The target is an HTH marR-type domain-containing protein from Eubacteriales, a member of a family best known for transcription regulators that bind DNA. Its site poses a mixed chemical problem. Greasy side chains (F25, L68, P71, I75) lie among basic ones (K29, R41, R45, K69, R78, R82), with polar S42, S43 and T72 between them and a lone acid, E36. A binder has to cover the greasy patches while answering the positive charge, and a side chain that serves one need can spoil the other. No laboratory binding data enter this account: the structures and the effects described are all computed.

Target sequence: MKNSNNNTYMFKGNETIKSVNDASFMFGKFVCKELEAIGMRSSYRHVMKPLMEQDGMTQLELVNLTQLKAPTISITLRNMEREGIVRREKNDIDRRETHVYITEKGREMHKKILEAFDRAEQVMLQDVSEKEMATARKILAKMTENLRKELGGDISE

The starting design is a 71-residue minibinder with two long helices.

Starting design: SIEFANIADLKMFIKDLKRNIKELKEELEELEKSGDKSEASKEEIKLLKQLIKELEEEKKEVEKEKEFYEY

In silico complex, binder last:
């Protein structure tokens, strides 16, 4: 069955499972549109998150941590540096070792990212009572645990 | 593998790759049209061409991953 809203999924099954996928997709779509409206590129977010947790990482560390490909990291860092979001400090002894630091502008943009997530939550939970949210969490936790048990001791590490 | 929260995130990543490729191609075209024959310009042209090629390859890989989510 085709979805007239062009909301494509990997399976055509239970409507509850479809609803879980739809909710996740719409949350992500809302956040991405808000970030685009303020000029935040999607790739910036993927680099910025680890840098906010641990400043001064090298490009290689960013590739390993984010699992983005090296060319994507390279162009992303170039764009971010040109926009003043990060600064880079080269190792004069080994020029391949460049450390990346978040600027004050970068921290301000990170705050806007967090605000976009908060806004998406507020919109998504409109007219959803605390009792309804608690019930949903319980149901979703049960569904998640059912799958975790079938994966056995092979955790999704 | 890249950890995408959902297919919306994956689609936006592909959009970002396409934008980066387009902008790099525009930079390359401007540089080639400038007529600057310095060694610095020639090296920049070479680097842009290589980067564009690598991003095009990455885009194909990610688009193939998107197909799994659509079926």
């Amino acid at each position: 069955m085709k979805n007239s809203n062009n909301n494509t999924y990997m399976f055509k099954g239970n409507e509850t499972i479809k609803s879980v996928n739809d909710a996740s997709f719409m949350f992500g779509k809302f956040v991405c549109k808000e970030l685009e409206a303020i000029g935040m590129r999607s790739s910036y977010r993927h680099v910025m998150k680890p840098l906010m947790e641990q400043d001064g990482m090298t490009q290689l560390e960013l590739v390993n941590l984010t699992q983005l490909k090296a060319p994507t990291i390279s162009i992303t860092l170039r764009n971010m540096e040109r926009e003043g979001i990060v600064r880079r400090e080269k190792n004069d002894i080994d020029r391949r070792e460049t450390h990346v630091y978040i600027t004050e502008k970068g921290r301000e943009m990170h705050k806007k990212i967090l605000e976009a997530f908060d806004r998406a939550e507020q919109v998504m939970l409109q007219d959803v009572s605390e009792k309804e949210m608690a019930t949903a969490r319980k149901i979703l936790a049960k569904m998640t645990e059912n799958l975790r048990k079938e994966l056995g001791g092979d955790i999704s590490e | 593998s890249i950890e995408f929260a959902n297919i919306a995130d994956l689609k936006m990543f592909i959009k970002d790759l396409k934008r980066n490729i387009k902008e790099l191609k525009e930079e390359l075209e401007e540089l080639e049209k400038s007529g600057d024959k310095s060694e610095a310009s020639k090296e920049e042209i070479k680097l842009l061409k290589q980067l564009i090629k690598e991003l095009e390859e990455e885009k194909k890989e990610v688009e193939k991953e998107k197909e799994f989510y659509e079926y």

Its first helix lines up acids against the target's bases: D9 pairs with R45, E23 with R41, and E27 with R78 and R82, while K15 answers E36. Between them, I7 sits against F25, F13 against L68 and T72, and L24 against I75. The second helix brings L51 and L55 to P71, and E58 and E61 to K69. This design is the first baseline.

The first step makes the changes I2P, D9E, F68L and Y69F. Predicted affinity is about the same, so the baseline stays. P2 loses the contact that I2 makes with the target's L68. E9 keeps the salt bridge to R45 but gives up the hydrogen bond to H46, and D16 loses its hydrogen bonds to S43. Positions 68 and 69 have little or no contact before or after. The acid at position 9 keeps its charge, which may be why so little is lost, though four changes together could also hide opposing effects.

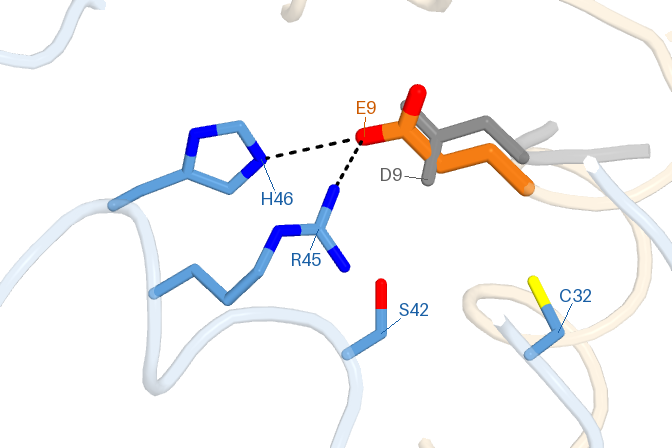
Close-up of the change D9E, with the old side chain in gray, the new one in orange and the target's C32, S42, R45 and H46 in blue. Throughout, dashed lines are the polar contacts of just the one model drawn; only those that persist from model to model count as bonds in the text.

The next step combines S1N, A8Y, L55F and Y69A. It is predicted to weaken binding severely, and the baseline stands. The model no longer places the binder with confidence, so the new contacts cannot be read. In the baseline, A8 lies against the target's G28 and K29, and L55 against P71 and T72; S1 and Y69 touch the target only lightly. A plausible reason is size, since tyrosine is far bulkier than the alanine it replaces at a close contact, but the step does not separate A8Y from L55F.

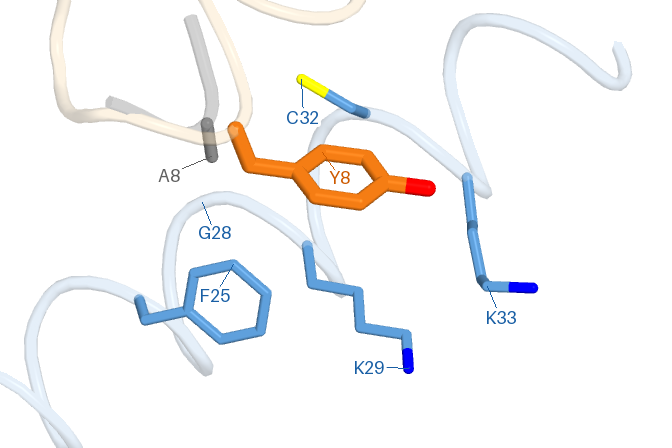
Close-up of the change A8Y, with the target's F25, G28, K29, C32 and K33.

Four changes follow: I2P again, with I7L, M12A and E70Q. Together they are predicted to strengthen binding clearly, and all four are carried into the new baseline. This time P2 keeps its contact with the target's L68, and L7 holds F25 as I7 did. A12 gives up most of what M12 reaches, keeping only light contact with C32 and S42 and none with E36. Trading a long greasy side chain for a small one beside an acid may cost little, but the contacts lost and kept do not explain a gain, nor show which change brings it.

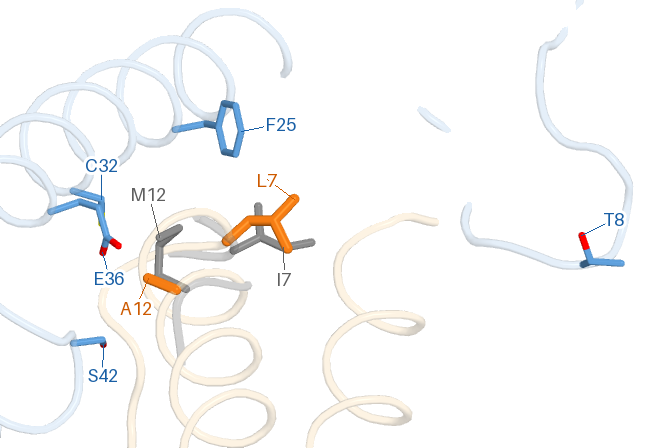
Close-up of the changes M12A and I7L, with the target's T8, F25, C32, E36 and S42.

From this baseline, the next step tries A8L, F13W and E58R. Computed binding goes down steeply, no reliable placement survives, and the baseline is kept. Before the step, A8 rests against the target's F25, G28 and K29, F13 covers L68 and T72, and E58 meets K69 and hydrogen-bonds to T72. E58R puts a positive charge where the target already has K69, so repulsion is a likely contributor. The two larger side chains may add to the trouble, and the step cannot apportion the loss.

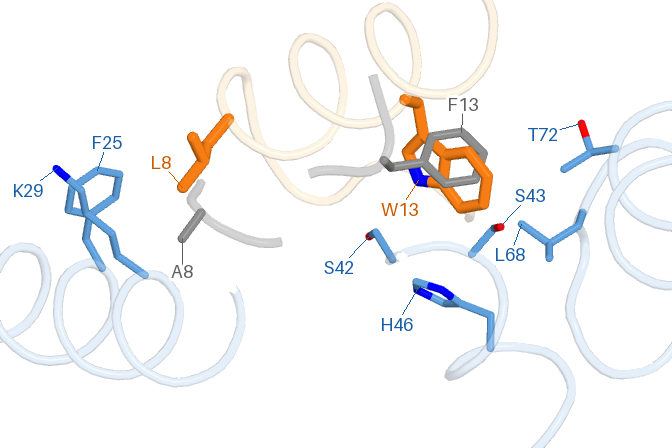
Close-up of the changes F13W and A8L, with the target's F25, K29, S42, S43, H46, L68 and T72.

A8N, D16Q and E54D come next. They too are predicted to diminish binding greatly, again without a confident placement, and the baseline holds. D16 lies against the target's R41 and hydrogen-bonds to S43, both to its side chain and to its backbone. Glutamine can still form hydrogen bonds but has no charge to offer R41, which probably matters here. A8N also sets a polar group against F25, whereas E54D keeps its charge and shortens a side chain that touches P71.

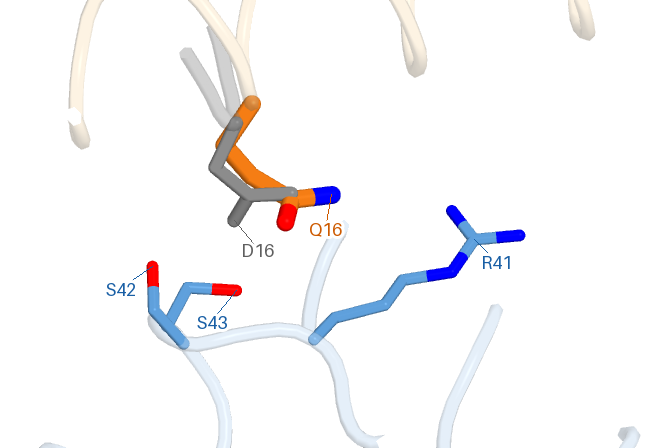
Close-up of the change D16Q, with the target's R41, S42 and S43.

The following step changes both helices, with L7I, R19E, L55P and E61R. Predicted affinity is far lower, the placement is lost once more, and the baseline does not move. L7 touches the target's F25, L55 touches P71, and E61 forms a salt bridge with K69, which E61R would turn into a meeting of like charges. R19E does the reverse, setting an acid near R41 in place of a base. Proline within a helix tends to disrupt it, so L55P is a strong suspect, though not an isolated one.

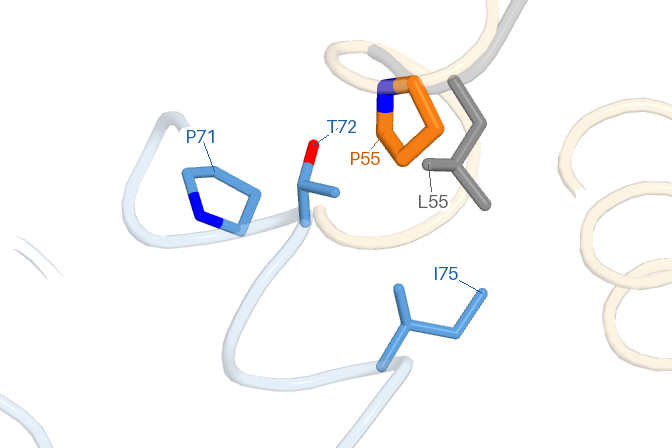
Close-up of the change L55P, with the target's P71, T72 and I75.

Only two changes make up the next step, A8T and E23Q. Binding is predicted to weaken, plainly but not drastically, and the baseline remains. Here the complex can still be read. T8 keeps G28 but loses F25 and K29, and L7 also lets go of F25. Q23 swaps the salt bridge with the target's R41 for a hydrogen bond to N79. The likely costs are a polar group at a greasy contact and a missing negative charge beside an arginine, in proportions the step leaves open.

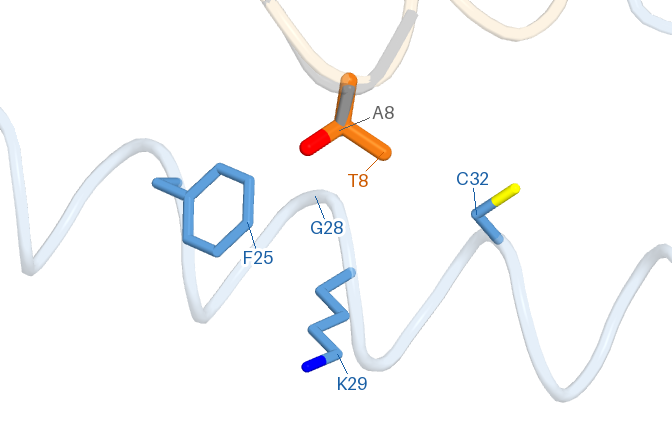
Close-up of the change A8T, with the target's F25, G28, K29 and C32.

R19Y and E54Y place a tyrosine on each helix. This step is predicted to diminish binding, again by a plain margin, and the baseline is retained. Both tyrosines stay against the residues their predecessors touch, R41 for position 19 and P71 for position 54. Elsewhere, however, E23 loses its salt bridge with R41, and L55 moves from P71 to T72. Removing R19's positive charge near R41 might have been expected to help, so the lost E23 pairing is the more likely clue to the result.

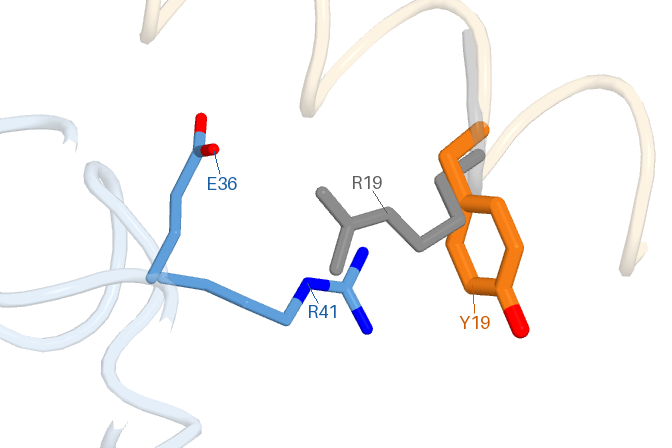
Close-up of the change R19Y, with the target's E36 and R41.

The next step brings in F4Y, N6L and N20Y. Computed binding goes down, and the baseline is unchanged. Y4 gains a fuller contact with the target's H46, but L6 loses the hydrogen bond that N6 makes to the backbone of S24. N20 bonds to R41 and N79 and lies against I75; Y20 keeps I75 and turns to S43 instead. P2 also leaves L68, and E23 its salt bridge with R41. The new contacts apparently do not repay these lost polar and charged ones.

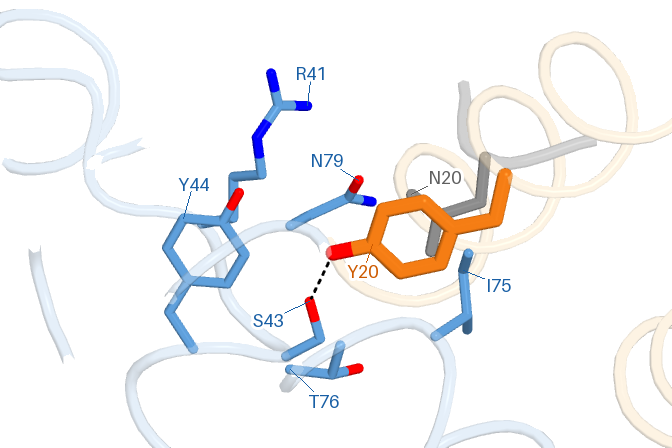
Close-up of the change N20Y, with the target's R41, S43, Y44, I75, T76 and N79.

K11E and E54G are tried as a pair. The pair is predicted to boost binding clearly, and both changes enter the baseline. Position 11 only grazes the target's F25, before and after. G54 retains a slight touch on P71 and K69 where E54 made a fuller contact with P71. Meanwhile F4 comes against H46, and F13 shifts from T72 towards S43 and H46. K11E removes a positive charge from a binder facing a largely basic site, which may help, but the direct contacts do not settle which change matters.

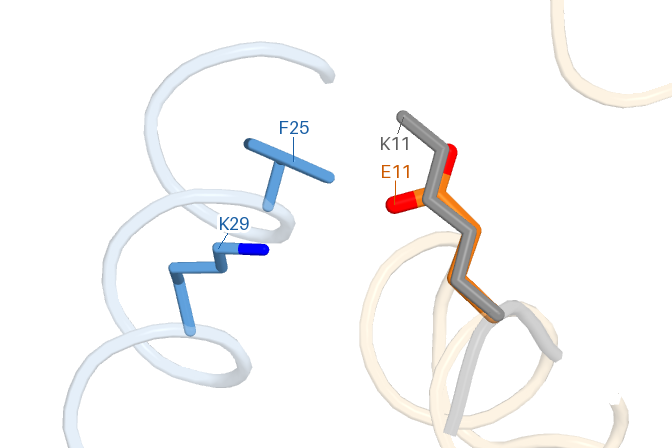
Close-up of the change K11E, with the target's F25 and K29.

The next two changes are L24F and E57I. They are predicted to weaken binding by a large margin, so the baseline is kept. On contacts alone the result is surprising: F24 still covers the target's I75 and adds R78, I57 still touches K69, and E44 gains a salt bridge with R78. E58 trades L68 for T72. E57I does remove a negative charge beside a lysine, a plausible cost, but the contacts do not account for so large a drop.

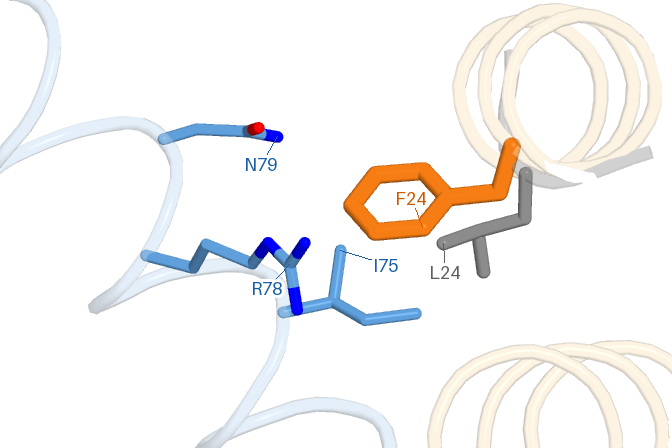
Close-up of the change L24F, with the target's I75, R78 and N79.

E3H, A8P and L51D are then made together. Predicted affinity is clearly higher, and the three changes join the baseline. H3 grazes the target's H46 much as E3 does. P8 keeps every contact of A8, with F25, G28 and K29. D51 gives up P71 but stays against I75. Proline is compact and nonpolar, which may be why position 8 accepts it. The gain itself is not explained by the contacts, since none of the three changed positions adds one.

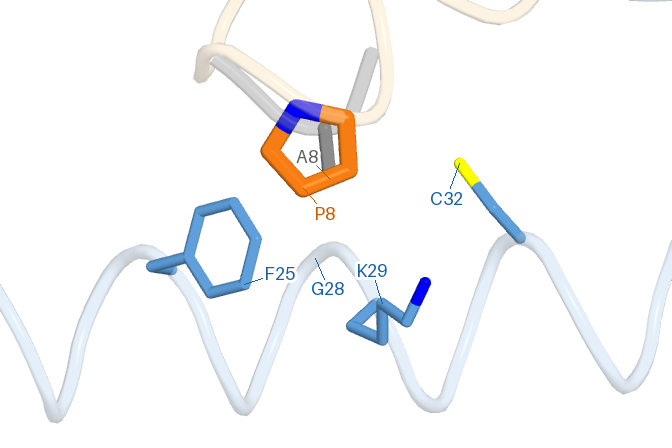
Close-up of the change A8P, with the target's F25, G28, K29 and C32.

Four changes follow on this baseline: F13Q, L24I, E27W and E58K. Computed binding falls heavily, the model finds no dependable placement, and the baseline stays. F13 now sits among the target's S42, S43, H46 and L68, L24 meets I75, E27 pairs with R78 and R82, and E58 serves L68, K69 and T72. The step strips acids from two basic spots, with E58K setting lysine against lysine, and puts a polar amide in place of an aromatic ring. Any of these could do harm, and they cannot be ranked.

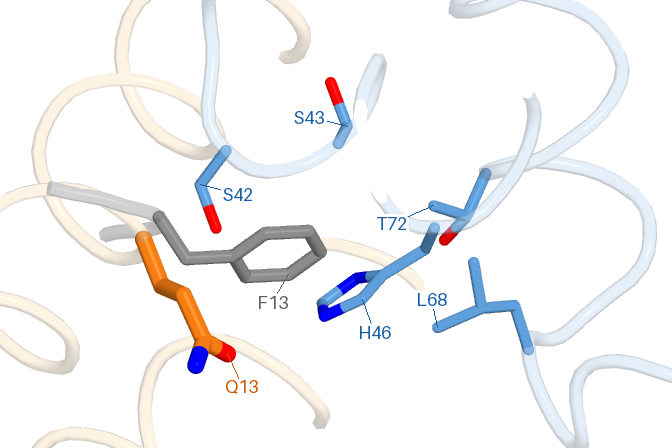
Close-up of the change F13Q, with the target's S42, S43, H46, L68 and T72.

E58D and F68L are paired next. Binding is predicted to be much weaker, and the baseline is not replaced. D58 keeps the hydrogen bonds to T72 and to the backbone of K69, but loses its contact with the target's L68. Position 68 has no steady contact either way, so E58D is the likelier source. Aspartate is one carbon shorter than glutamate, which fits the lost reach, although a single lost contact seems small beside so large a drop.

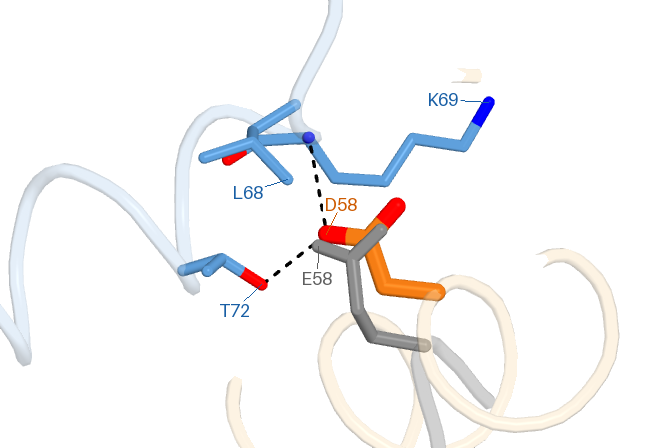
Close-up of the change E58D, with the target's L68, K69 and T72.

The changes E67P and Y69F come together near the end of the second helix. Computed binding is essentially level, and the baseline is left as it was. Neither position has a steady contact with the target before or after, which suits a neutral result. Elsewhere N6 gains contact with S24 and a hydrogen bond to its backbone, E58 adds T72, and E61 loses its salt bridge with K69. These shifts may offset one another.

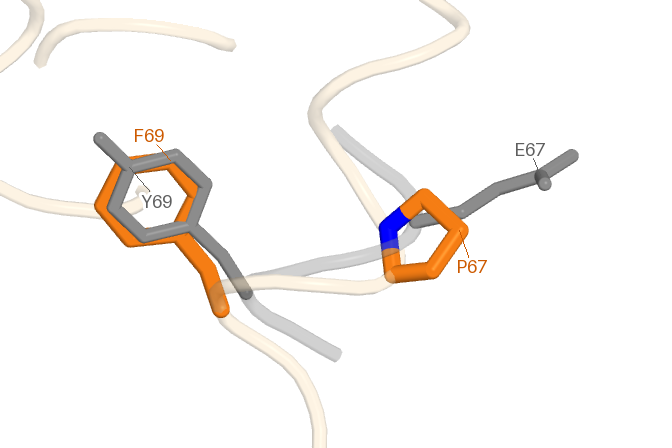
Close-up of the changes Y69F and E67P, with no target residue near enough to be drawn.

D9E returns, now together with E58D. The two are predicted to weaken binding plainly, and the baseline stands. D9 hydrogen-bonds to the target's S42 and forms a salt bridge with R45; E9 keeps only light contact there. D58 again loses L68 while holding K69 and T72. Both changes preserve charge, so side-chain length is the probable issue. The contacts do not show why E58D goes with a smaller drop here than beside F68L.

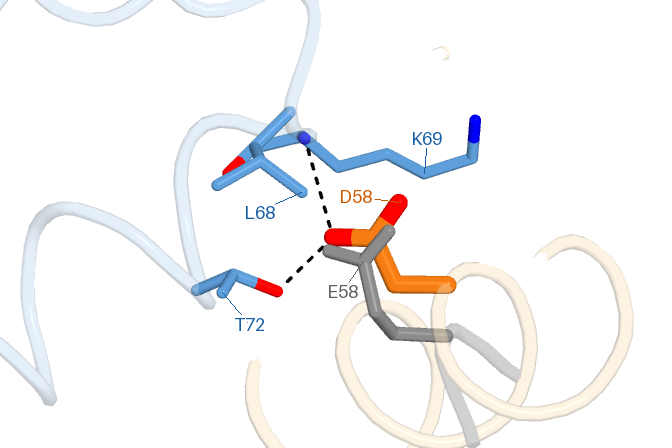
Close-up of the change E58D, with the target's L68, K69 and T72.

The best design overall is therefore the baseline that carries I2P, E3H, I7L, A8P, K11E, M12A, L51D, E54G and E70Q. Its predicted affinity is far higher than that of the starting design, and its modelled interface is confident.

Final design: SPHFANLPDLEAFIKDLKRNIKELKEELEELEKSGDKSEASKEEIKLLKQDIKGLEEEKKEVEKEKEFYQY

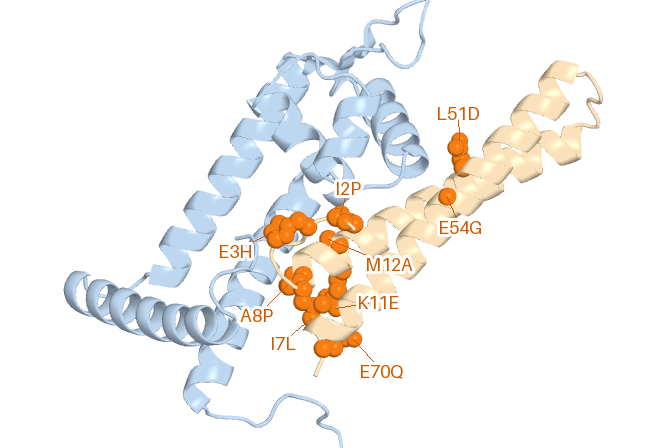
The whole final complex, with the target in pale blue, the binder in pale orange and the side chains that differ from the starting design as orange spheres.

What this target wants, as far as the predictions show, is a row of acids with compact greasy contacts between them. On the first helix, D9, D16, E23 and E27 face R45, R41 and S43, R41 again, and R78 with R82; on the second, E57, E58 and E61 gather around K69. The predictions favor keeping these charges, and every step that removes one of them is predicted to bind worse, though always in company with other changes. Length seems to count too: both steps with E58D score lower in prediction, while D9E is neutral in one setting and part of a loss in another.

Position 8 asks for something small and nonpolar against F25, G28 and K29. Alanine and proline both fit, whereas the steps with tyrosine, leucine, asparagine or threonine all fare worse. F13, L24 and L55 are best left as they are, since each replacement tried there belongs to a losing step, and N20 seems worth keeping for its bonds to R41 and N79. Position 7 takes leucine in the best design, but isoleucine is not clearly excluded.

More freedom appears at positions 12, 51 and 54, where the best design has a smaller or more polar side chain despite losing contact, and at 69, which has little to do with the target. What the predictions advise against is added positive charge near K69, bulk or polarity at position 8, and proline at position 55. Because nearly every step mixes changes, these remain leanings to be tested one at a time.